# Reading an antibody interface with a bacterial DUF2750 protein

Target, a bacterial DUF2750 domain-containing protein: MSVAGAQAEAFYSELLDGGAVFTVRDDRGYPAPQNGSGQRAQPFWSKRSRAEHIVDSVPAYGGFDVVEIDGERWRERWLPGLEKDGIHVGLNWSGDDATGYDLPPADVLRNLDARAGSLD

Starting antibody Fv: VH: QVELVQSGAEVKKPGESLKISCKGSGYFSVFQNIGWVRQAPGKGLEWMGEINLNQLKSEYSPSFQGQVTISADKSISTAYLQWSSLKASDTAMYYCARWNYASEEKVYWGQGTLVTVSS VL: DIALTQPASVSGSPGQSITISCTGTSSDVKSLKYVSWYQQHPGKAPKLMIYEVSKRPSGVSNRFSGSKSGNTASLTISGLQAEDEADYYCSSLASIYNGRVFGGGTKLTVL

Here is the predicted structure of the unmutated complex.
């Protein structure tokens, strides 16, 4: 299993347990960098410590503040908003370059619903 | 820092056309929507509609659907509000605003454009 | 369609607390999850005071607080000061179209 794959799987379980996601911002707003294919994605982390590690250790992120988003509001507001912008969800990006998987918001919702349903 | 700058005040006669502008500055983040809000003299705020600058899609309040046109020029980060034929009842202050649809913690307002329509 | 009803005016003396209500005419509870409050002084653009029912933007005094009960959101201003005299608007997301609606506004007079 790749590091990126493990971090993406941890995103869902940690969000379902903790009920919040974390992202970064500055005075200009919330960054959504492009990947190698030109697709923009906004990074999200399933624990504050994951986001803080990136801000502390990746120079490109050193100027940002960590922002907590309630999981219910994230599903109801952030994911539909990103869909309207055509922006993907970055899942627990990690490492020296803050890289990892990104998915369309609809796929993230589907994956969350599947994992929440298995707890029934 | 995001700043919204609107075009200057207008004095018009009924039946004339008008297009007013709202120019953003700097880099827009996710949720690049510019909305328009009307405030008639001594009256409250009314949301008229908005345009998404990434997708160039406009949405309107039912009260304003078909009454105005909201458009944009993405290359210069500018949104527009346009009338084909002004009425005296269009006399109002018009604000543009950028809402961050998802977070709502920051709202950037233009300074307003006063439109006066009188015979 | 959702409409937001506010009292036309409210008054208080310096140092007192006052509350402004914002009642939805629809039973759509989801719309009231995202209530915002704006302050507007004469001739100025509105200023965001509260978002998501009860959250304060950076730079807004903790004298301003928001809450919700049932189909009514409330803005409370404690320790009332002269500069609080302004018009106040609630706003919510419209459930029918992807847009916003404003309440009719409340004029706060500080006696």
């Amino acid at each position: 299993m790749s590091v990126a794959g493990a971090q993406a799987e941890a995103f869902y379980s940690e969000l379902l347990d903790g009920g919040a996601v974390f992202t970064v911002r500055d005075d200009r707003g919330y960054p959504a960098p492009q990947n190698g294919s030109g697709q923009r994605a906004q990074p999200f982390w399933s624990k504050r410590s994951r986001a803080e590690h990136i801000v502390d250790s990746v120079p490109a992120y050193g100027g940002f503040d960590v922002v907590e988003i309630d999981g219910e509001r994230w599903r109801e507001r952030w994911l539909p908003g990103l869909e309207k912008d055509g922006i993907h969800v970055g899942l627990n990006w990690s490492g020296d370059d803050a890289t990892g998987y990104d998915l369309p918001p609809a796929d993230v919702l589907r994956n969350l619903d599947a994992r929440a349903g298995s707890l029934d | 820092q995001v700043e919204l700058v609107q075009s200057g005040a207008e004095v018009k006669k009924p039946g004339e056309s008008l297009k007013i502008s709202c120019k953003g500055s700097g880099y827009f983040s996710v949720f690049q929507n510019i909305g328009w809000v009307r405030q008639a003299p001594g009256k409250g705020l009314e949301w008229m509609g908005e345009i998404n600058l990434n997708q160039l899609k406009s949405e309107y309040s039912p009260s304003f659907q078909g009454q105005v046109t909201i458009s944009a020029d993405k290359s210069i980060s500018t949104a527009y509000l346009q009338w084909s034929s002004l009425k005296a009842s269009d006399t109002a202050m018009y604000y543009c605003a950028r809402w961050n649809y998802a977070s709502e913690e920051k709202v950037y307002w233009g300074q307003g454009t006063l439109v006066t329509v009188s015979s | 369609d959702i409409a937001l009803t506010q009292p036309a005016s409210v008054s208080g003396s310096p140092g007192q607390s006052i509350t402004i209500s914002c009642t939805g005419t629809s039973s759509d509870v989801k719309s009231l999850k995202y209530v915002s409050w704006y302050q507007q002084h004469p001739g100025k653009a509105p200023k965001l005071m509260i978002y998501e029912v009860s959250k304060r933007p950076s730079g807004v005094s903790n004298r301003f607080s928001g809450s919700k009960s049932g189909n009514t959101a409330s803005l409370t201003i404690s320790g009332l000061q002269a500069e609080d005299e302004a018009d106040y608007y609630c706003s919510s997301l419209a459930s029918i179209y992807n847009g916003r609606v404003f309440g009719g506004g409340t004029k706060l007079t500080v006696l």

The site includes a loop from D26 to A32, a hydrophobic patch around Y30, W78, L82 and I87, and charged helical residues, among them R73, R77, K84 and D85. Target residues have no prefix. Binder residues carry H: (heavy chain) or L: (light chain) and are numbered sequentially, not by an antibody scheme.

Every structure and outcome here is a model prediction, not an experimental result. Each step applies several swaps to the baseline, the best design so far, so the outcome belongs to the whole set.

## The hydrophobic patch and its rim

Step 1. True or false: H:V30G/H:Y101L/H:A102D is predicted to bind less tightly than the baseline.

Result: True, predicted binding weakens, and no reliable pose emerges. In the baseline, H:V30 rests against Y30, L82 and I87, H:Y101 against R77 and G81, and H:A102 against W78. Glycine probably leaves a gap, while aspartate brings charge to a nonpolar contact.

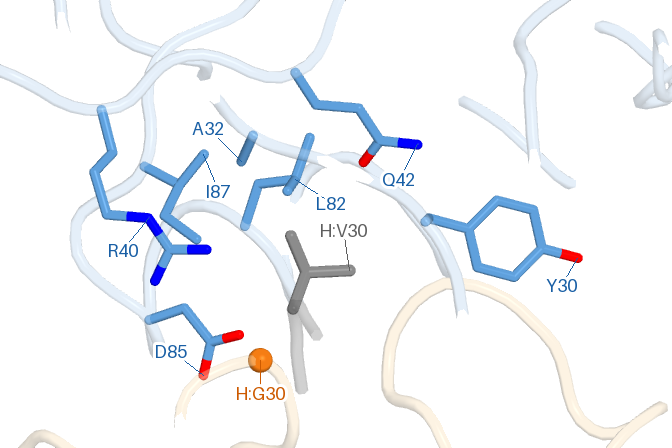
H:V30G laid onto the baseline pose, with the old residue gray, the new orange, and target residues including Y30, L82 and I87 blue. Dashes in these pictures mark polar contacts in a single prediction; the text goes by what most predictions agree on, which may be fewer bonds.

Step 2. Does H:F31V/H:E59W/H:Y101Q/L:R100Q weaken the interaction?

Result: Yes, the modelled interaction weakens, and the pose is uncertain. Losing the rings of H:F31, on W78, G81 and L82, and H:Y101, on R77, may outweigh any relief from removing the positive L:R100 near R77.

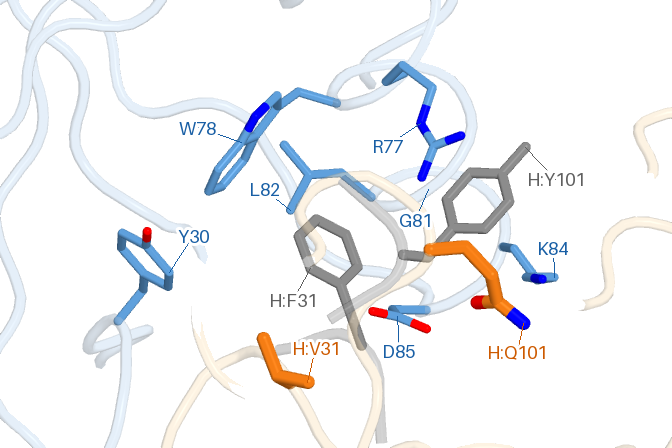
H:Y101Q and H:F31V with R77, W78, G81 and L82.

Step 3. May I ask whether H:Q55I/H:N100D/H:K106L/L:L93Y is bad news for binding?

Result: Yes, it is bad news for predicted binding. Beforehand, H:N100 touches Y30 and L:L93 touches R77, while H:Q55 and H:K106 only graze the target. Without a dependable new pose, the cause stays open.

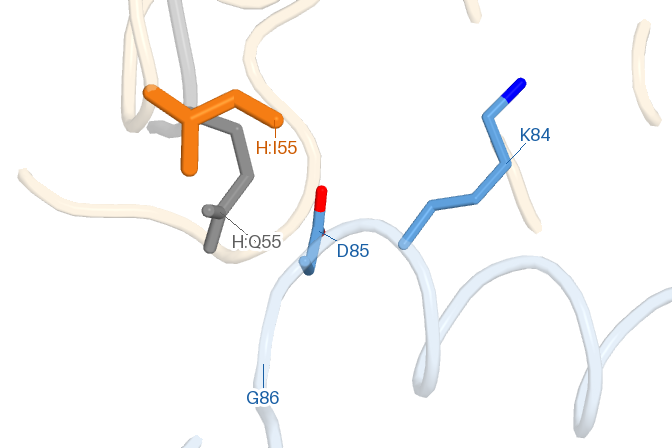
H:Q55I laid onto the baseline pose beside K84, D85 and G86.

Step 4. True or false: H:F31M/H:N52T/L:Y34D is predicted to bind less tightly than the baseline.

Result: False; predicted binding is far tighter, and all three swaps enter the baseline. L:D34 trades tyrosine's packing and hydrogen bond to E76 for salt bridges with R73 and R77, plausibly a better match for that positive surface. Flexible H:M31 keeps phenylalanine's contacts and also lies against D85, whereas H:T52 gives up asparagine's hydrogen bond to D85.

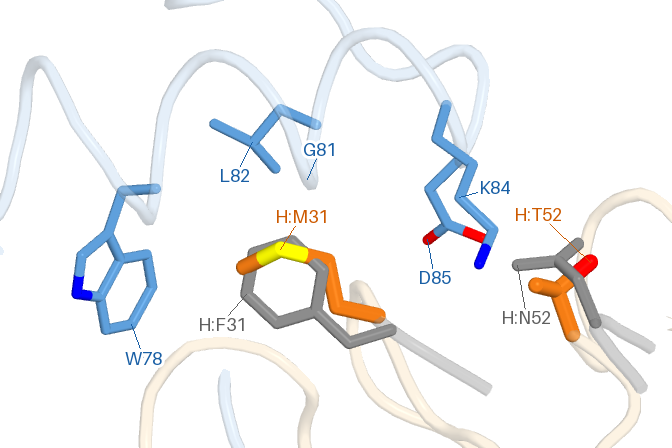
H:F31M and H:N52T with W78, L82, K84 and D85.

Step 5. Does H:V30T/H:M31F/H:A102D weaken the interaction?

Result: Yes, the computed interaction weakens greatly, leaving no trustworthy pose. Threonine puts a hydroxyl where H:V30 meets L82 and I87, and aspartate adds charge near W78. Either may be costly to bury, though the return to phenylalanine could also contribute.

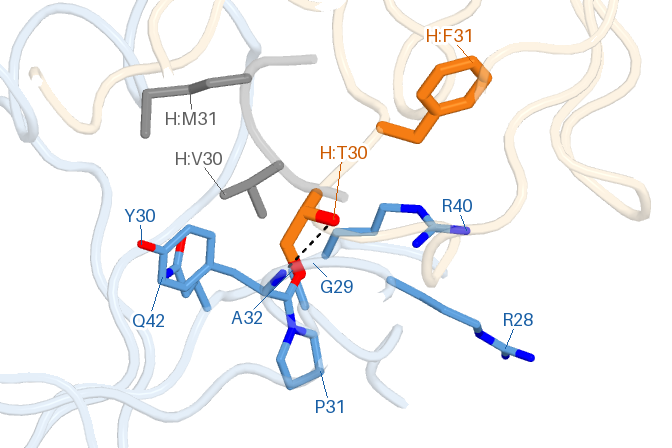
H:V30T and H:M31F with Y30, A32 and Q42.

## The D26 loop and the arginine pair

Step 6. Might H:S29W/H:M31N/H:N54Y/L:E52Q be bad news for binding?

Result: Yes, the prediction is very bad news. The variant cannot be placed reliably. Likely costs include polar asparagine against W78 and L82, the loss of L:E52's salt bridge to R73, and bulky rings where H:S29 and H:N54 form hydrogen bonds.

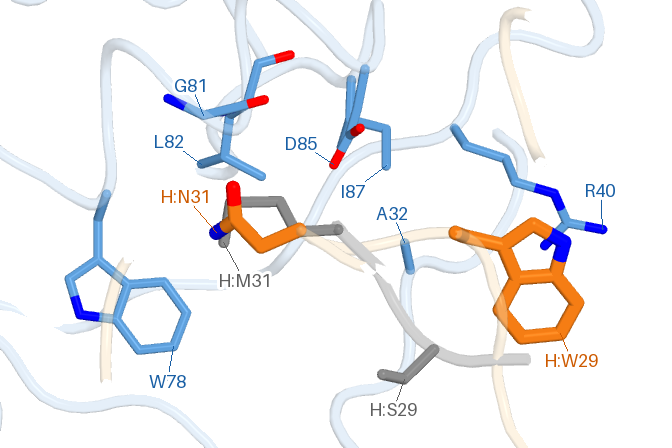
H:M31N and H:S29W with W78, L82 and D85.

Step 7. True or false: H:S29R/H:E59Y/H:Y101H/L:E52D is predicted to bind less tightly than the baseline.

Result: False; it is predicted to bind more tightly, and all four swaps carry forward. Where serine reaches only G29 and Y30, H:R29 lies along R28 to P31 and forms a salt bridge with D26. L:D52 keeps the bridge to R73, H:H101 keeps the backbone hydrogen bond to R77, and H:Y59 still touches K84, without the charge pairing. The wider loop contact may offset hydrogen bonds lost at H:M31 and H:N54.

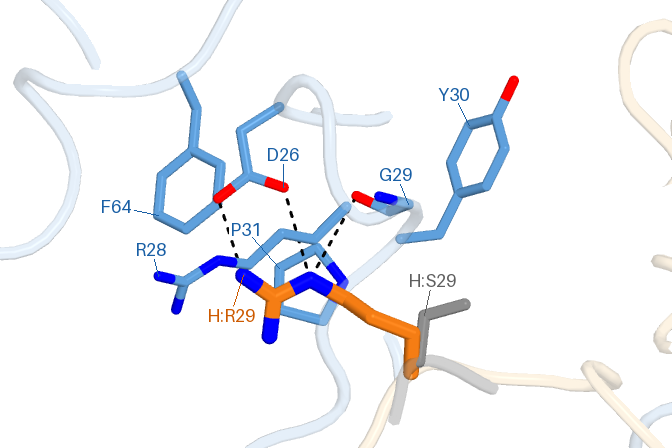
H:S29R with D26, R28, G29, Y30 and P31.

Step 8. Does H:K57R/H:Y108R/L:D34S/L:D52P weaken the interaction?

Result: Yes, predicted binding falls sharply. The light chain's salt bridges to R73 and R77 disappear, leaving a hydrogen bond from L:S34 to R77. Both heavy-chain positions are peripheral, so the missing acids are the likelier cause.

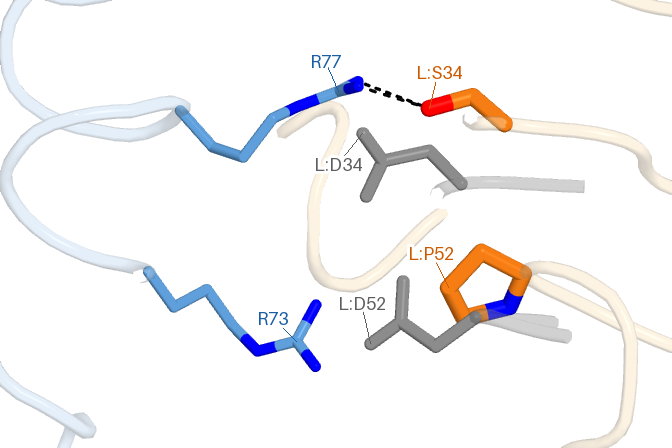
L:D34S and L:D52P with R73 and R77.

Step 9. May I ask whether H:R29E/H:V30I/H:A102P/L:L93Y is bad news for binding?

Result: Yes, it is bad news in the model. H:E29 loses the bridge to D26, which probably repels it. H:I30 leaves valine's hydrophobic niche for R40, and H:P102 loses the backbone hydrogen bond to R73. L:Y93 preserves contact with R77.

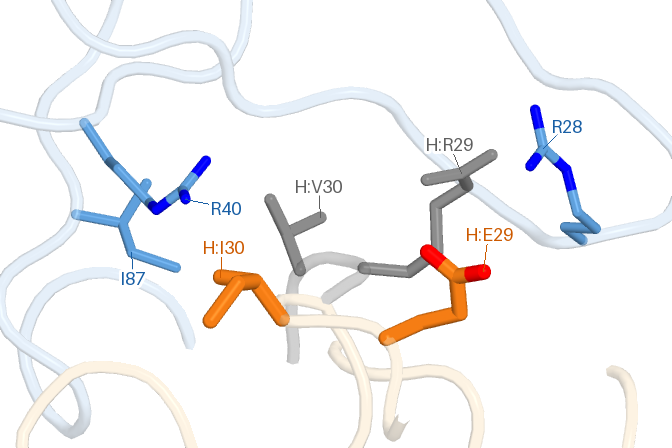
H:V30I and H:R29E with R28, R40 and I87, the old binder laid onto the new pose.

Step 10. True or false: H:Y27Q/H:V30L/H:K57D/L:D34Y is predicted to bind less tightly than the baseline.

Result: True, expected binding is far weaker. Like isoleucine, H:L30 ends up against R40 and loses the backbone pairing with Y30, suggesting a niche with little spare room. L:Y34 regains its hydrogen bond to E76 but forfeits the bridges to R73 and R77.

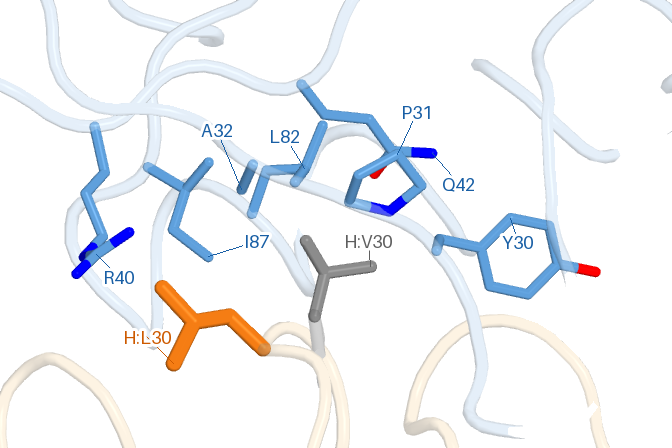
H:V30L with Y30, R40, L82 and I87.

Step 11. Does H:R29Y/H:Q55I/H:H101P/L:L93Y weaken the interaction?

Result: Yes, the predicted interaction weakens. H:Y29 still covers the loop but offers D26 a hydrogen bond in place of a salt bridge. H:P101 loses the backbone bond to R77, and H:I55 loses contact with G86. These losses may add up.

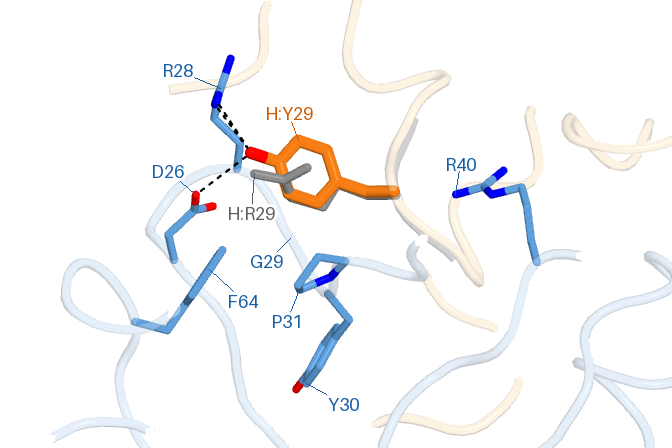
H:R29Y with D26, R28, Y30 and P31.

## The D85 edge and the neighbouring patch

Step 12. Would H:V30H/H:M31I/H:N54W be bad news for binding?

Result: Yes, very bad news for modelled binding. The pose shifts: H:H30 moves toward D26, H:I31 takes over valine's backbone pairing with Y30, and H:R29 loses its salt bridge. H:W54 also drops asparagine's hydrogen bonds to D85. Histidine may simply not fit valine's niche.

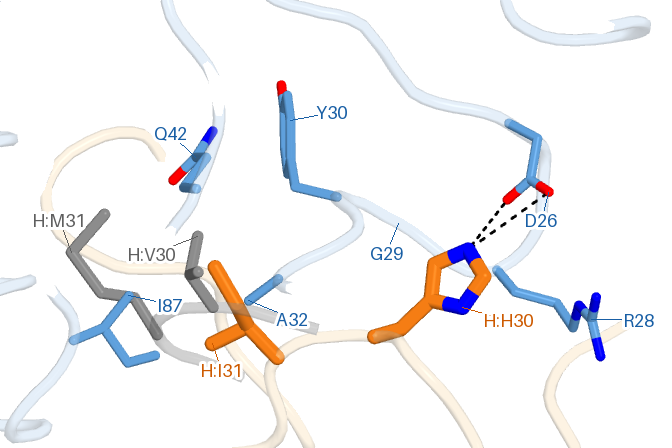
H:V30H and H:M31I with D26, Y30, A32 and I87, the old binder laid onto the new pose.

Step 13. True or false: H:V30T/H:T52S/H:A102D is predicted to bind less tightly than the baseline.

Result: True, predicted binding is much weaker, with no credible pose. In the current baseline, H:T52 rests on K84 and D85 and hydrogen-bonds to D85, so serine may sacrifice packing. The other swaps again put polar groups at nonpolar contacts, as in step 5.

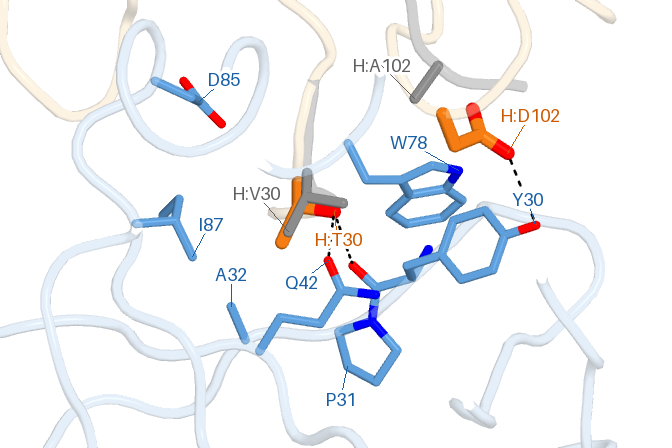
H:V30T and H:A102D with Y30, W78 and I87.

Step 14. Does H:R29L/H:N54S/H:N100G weaken the interaction?

Result: Yes, computed binding drops steeply, and the pose is unresolved. Leucine cannot pair with D26's charge, and serine may not reproduce H:N54's contacts with R40 and D85. H:N100 only brushes Y30, although glycine could loosen its loop.

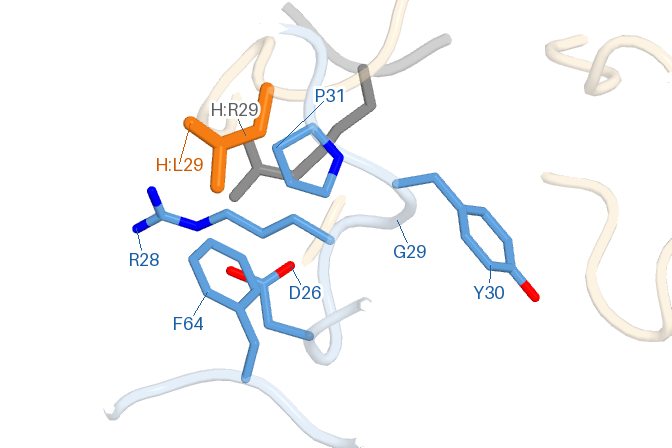
H:R29L laid onto the baseline pose beside D26, R28 and Y30.

Step 15. May I ask whether H:T52S/H:A102D/L:D52E is bad news for binding?

Result: Yes, very bad news for predicted binding, and no convincing pose appears. L:E52 bridges to R73 in earlier baselines, so it seems the least suspect. Every variant carrying H:A102D loses ground, suggesting that an acid sits poorly beside W78, but that swap is never tested alone.

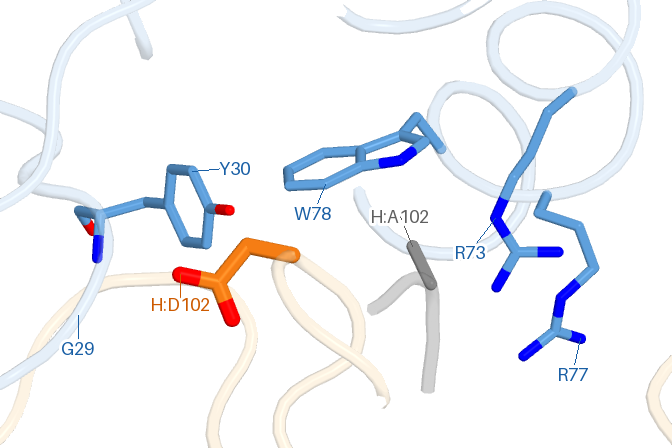
H:A102D laid onto the baseline pose beside R73, R77 and W78.

Step 16. True or false: H:T52N/H:L53Y/L:D52N is predicted to bind less tightly than the baseline.

Result: True, modelled binding is far weaker. H:N52 retains contact with D85 but not K84, H:Y53 loses the backbone hydrogen bond to D85, and neutral L:N52 gives up the bridge to R73. H:Y27 and H:F28 also lose packing, so the cost may be spread widely.

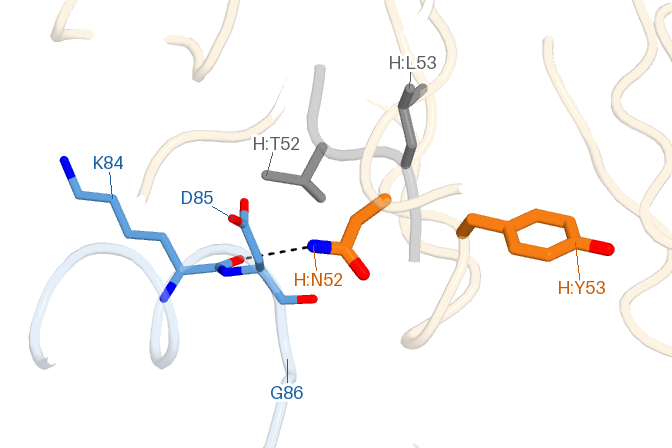
H:T52N and H:L53Y with K84, D85 and G86.

## The whole interface

The best design comes from step 7 and carries H:S29R/H:F31M/H:N52T/H:E59Y/H:Y101H/L:Y34D/L:E52D. Its predicted binding is far better than the starting design's, though confidence in the modelled interface is only moderate.

Final sequence: VH: QVELVQSGAEVKKPGESLKISCKGSGYFRVMQNIGWVRQAPGKGLEWMGEITLNQLKSYYSPSFQGQVTISADKSISTAYLQWSSLKASDTAMYYCARWNHASEEKVYWGQGTLVTVSS VL: DIALTQPASVSGSPGQSITISCTGTSSDVKSLKDVSWYQQHPGKAPKLMIYDVSKRPSGVSNRFSGSKSGNTASLTISGLQAEDEADYYCSSLASIYNGRVFGGGTKLTVL

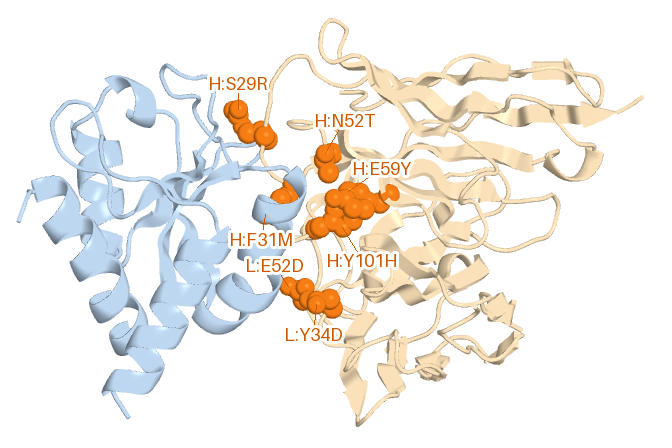
The final complex, with the target pale blue, the binder pale orange and side chains that differ from the start as orange spheres.

The predictions favor a first heavy-chain loop that spans the target's loop and hydrophobic patch: long, positive H:R29 reaching D26, compact H:V30 among Y30, L82 and I87, and flexible, nonpolar H:M31 against W78. They also favor acids at L:34 and L:52 facing the R73 and R77 pair, small H:A102 beside W78, and polar H:T52 and H:N54 around D85.

Because swaps come in groups, each preference is an inference. On that footing, the predictions argue against resizing H:V30 or making it polar, placing an acid at H:29 or H:102, neutralizing either light-chain acid, and putting proline at H:101 or H:102, where the backbone bonds to the target.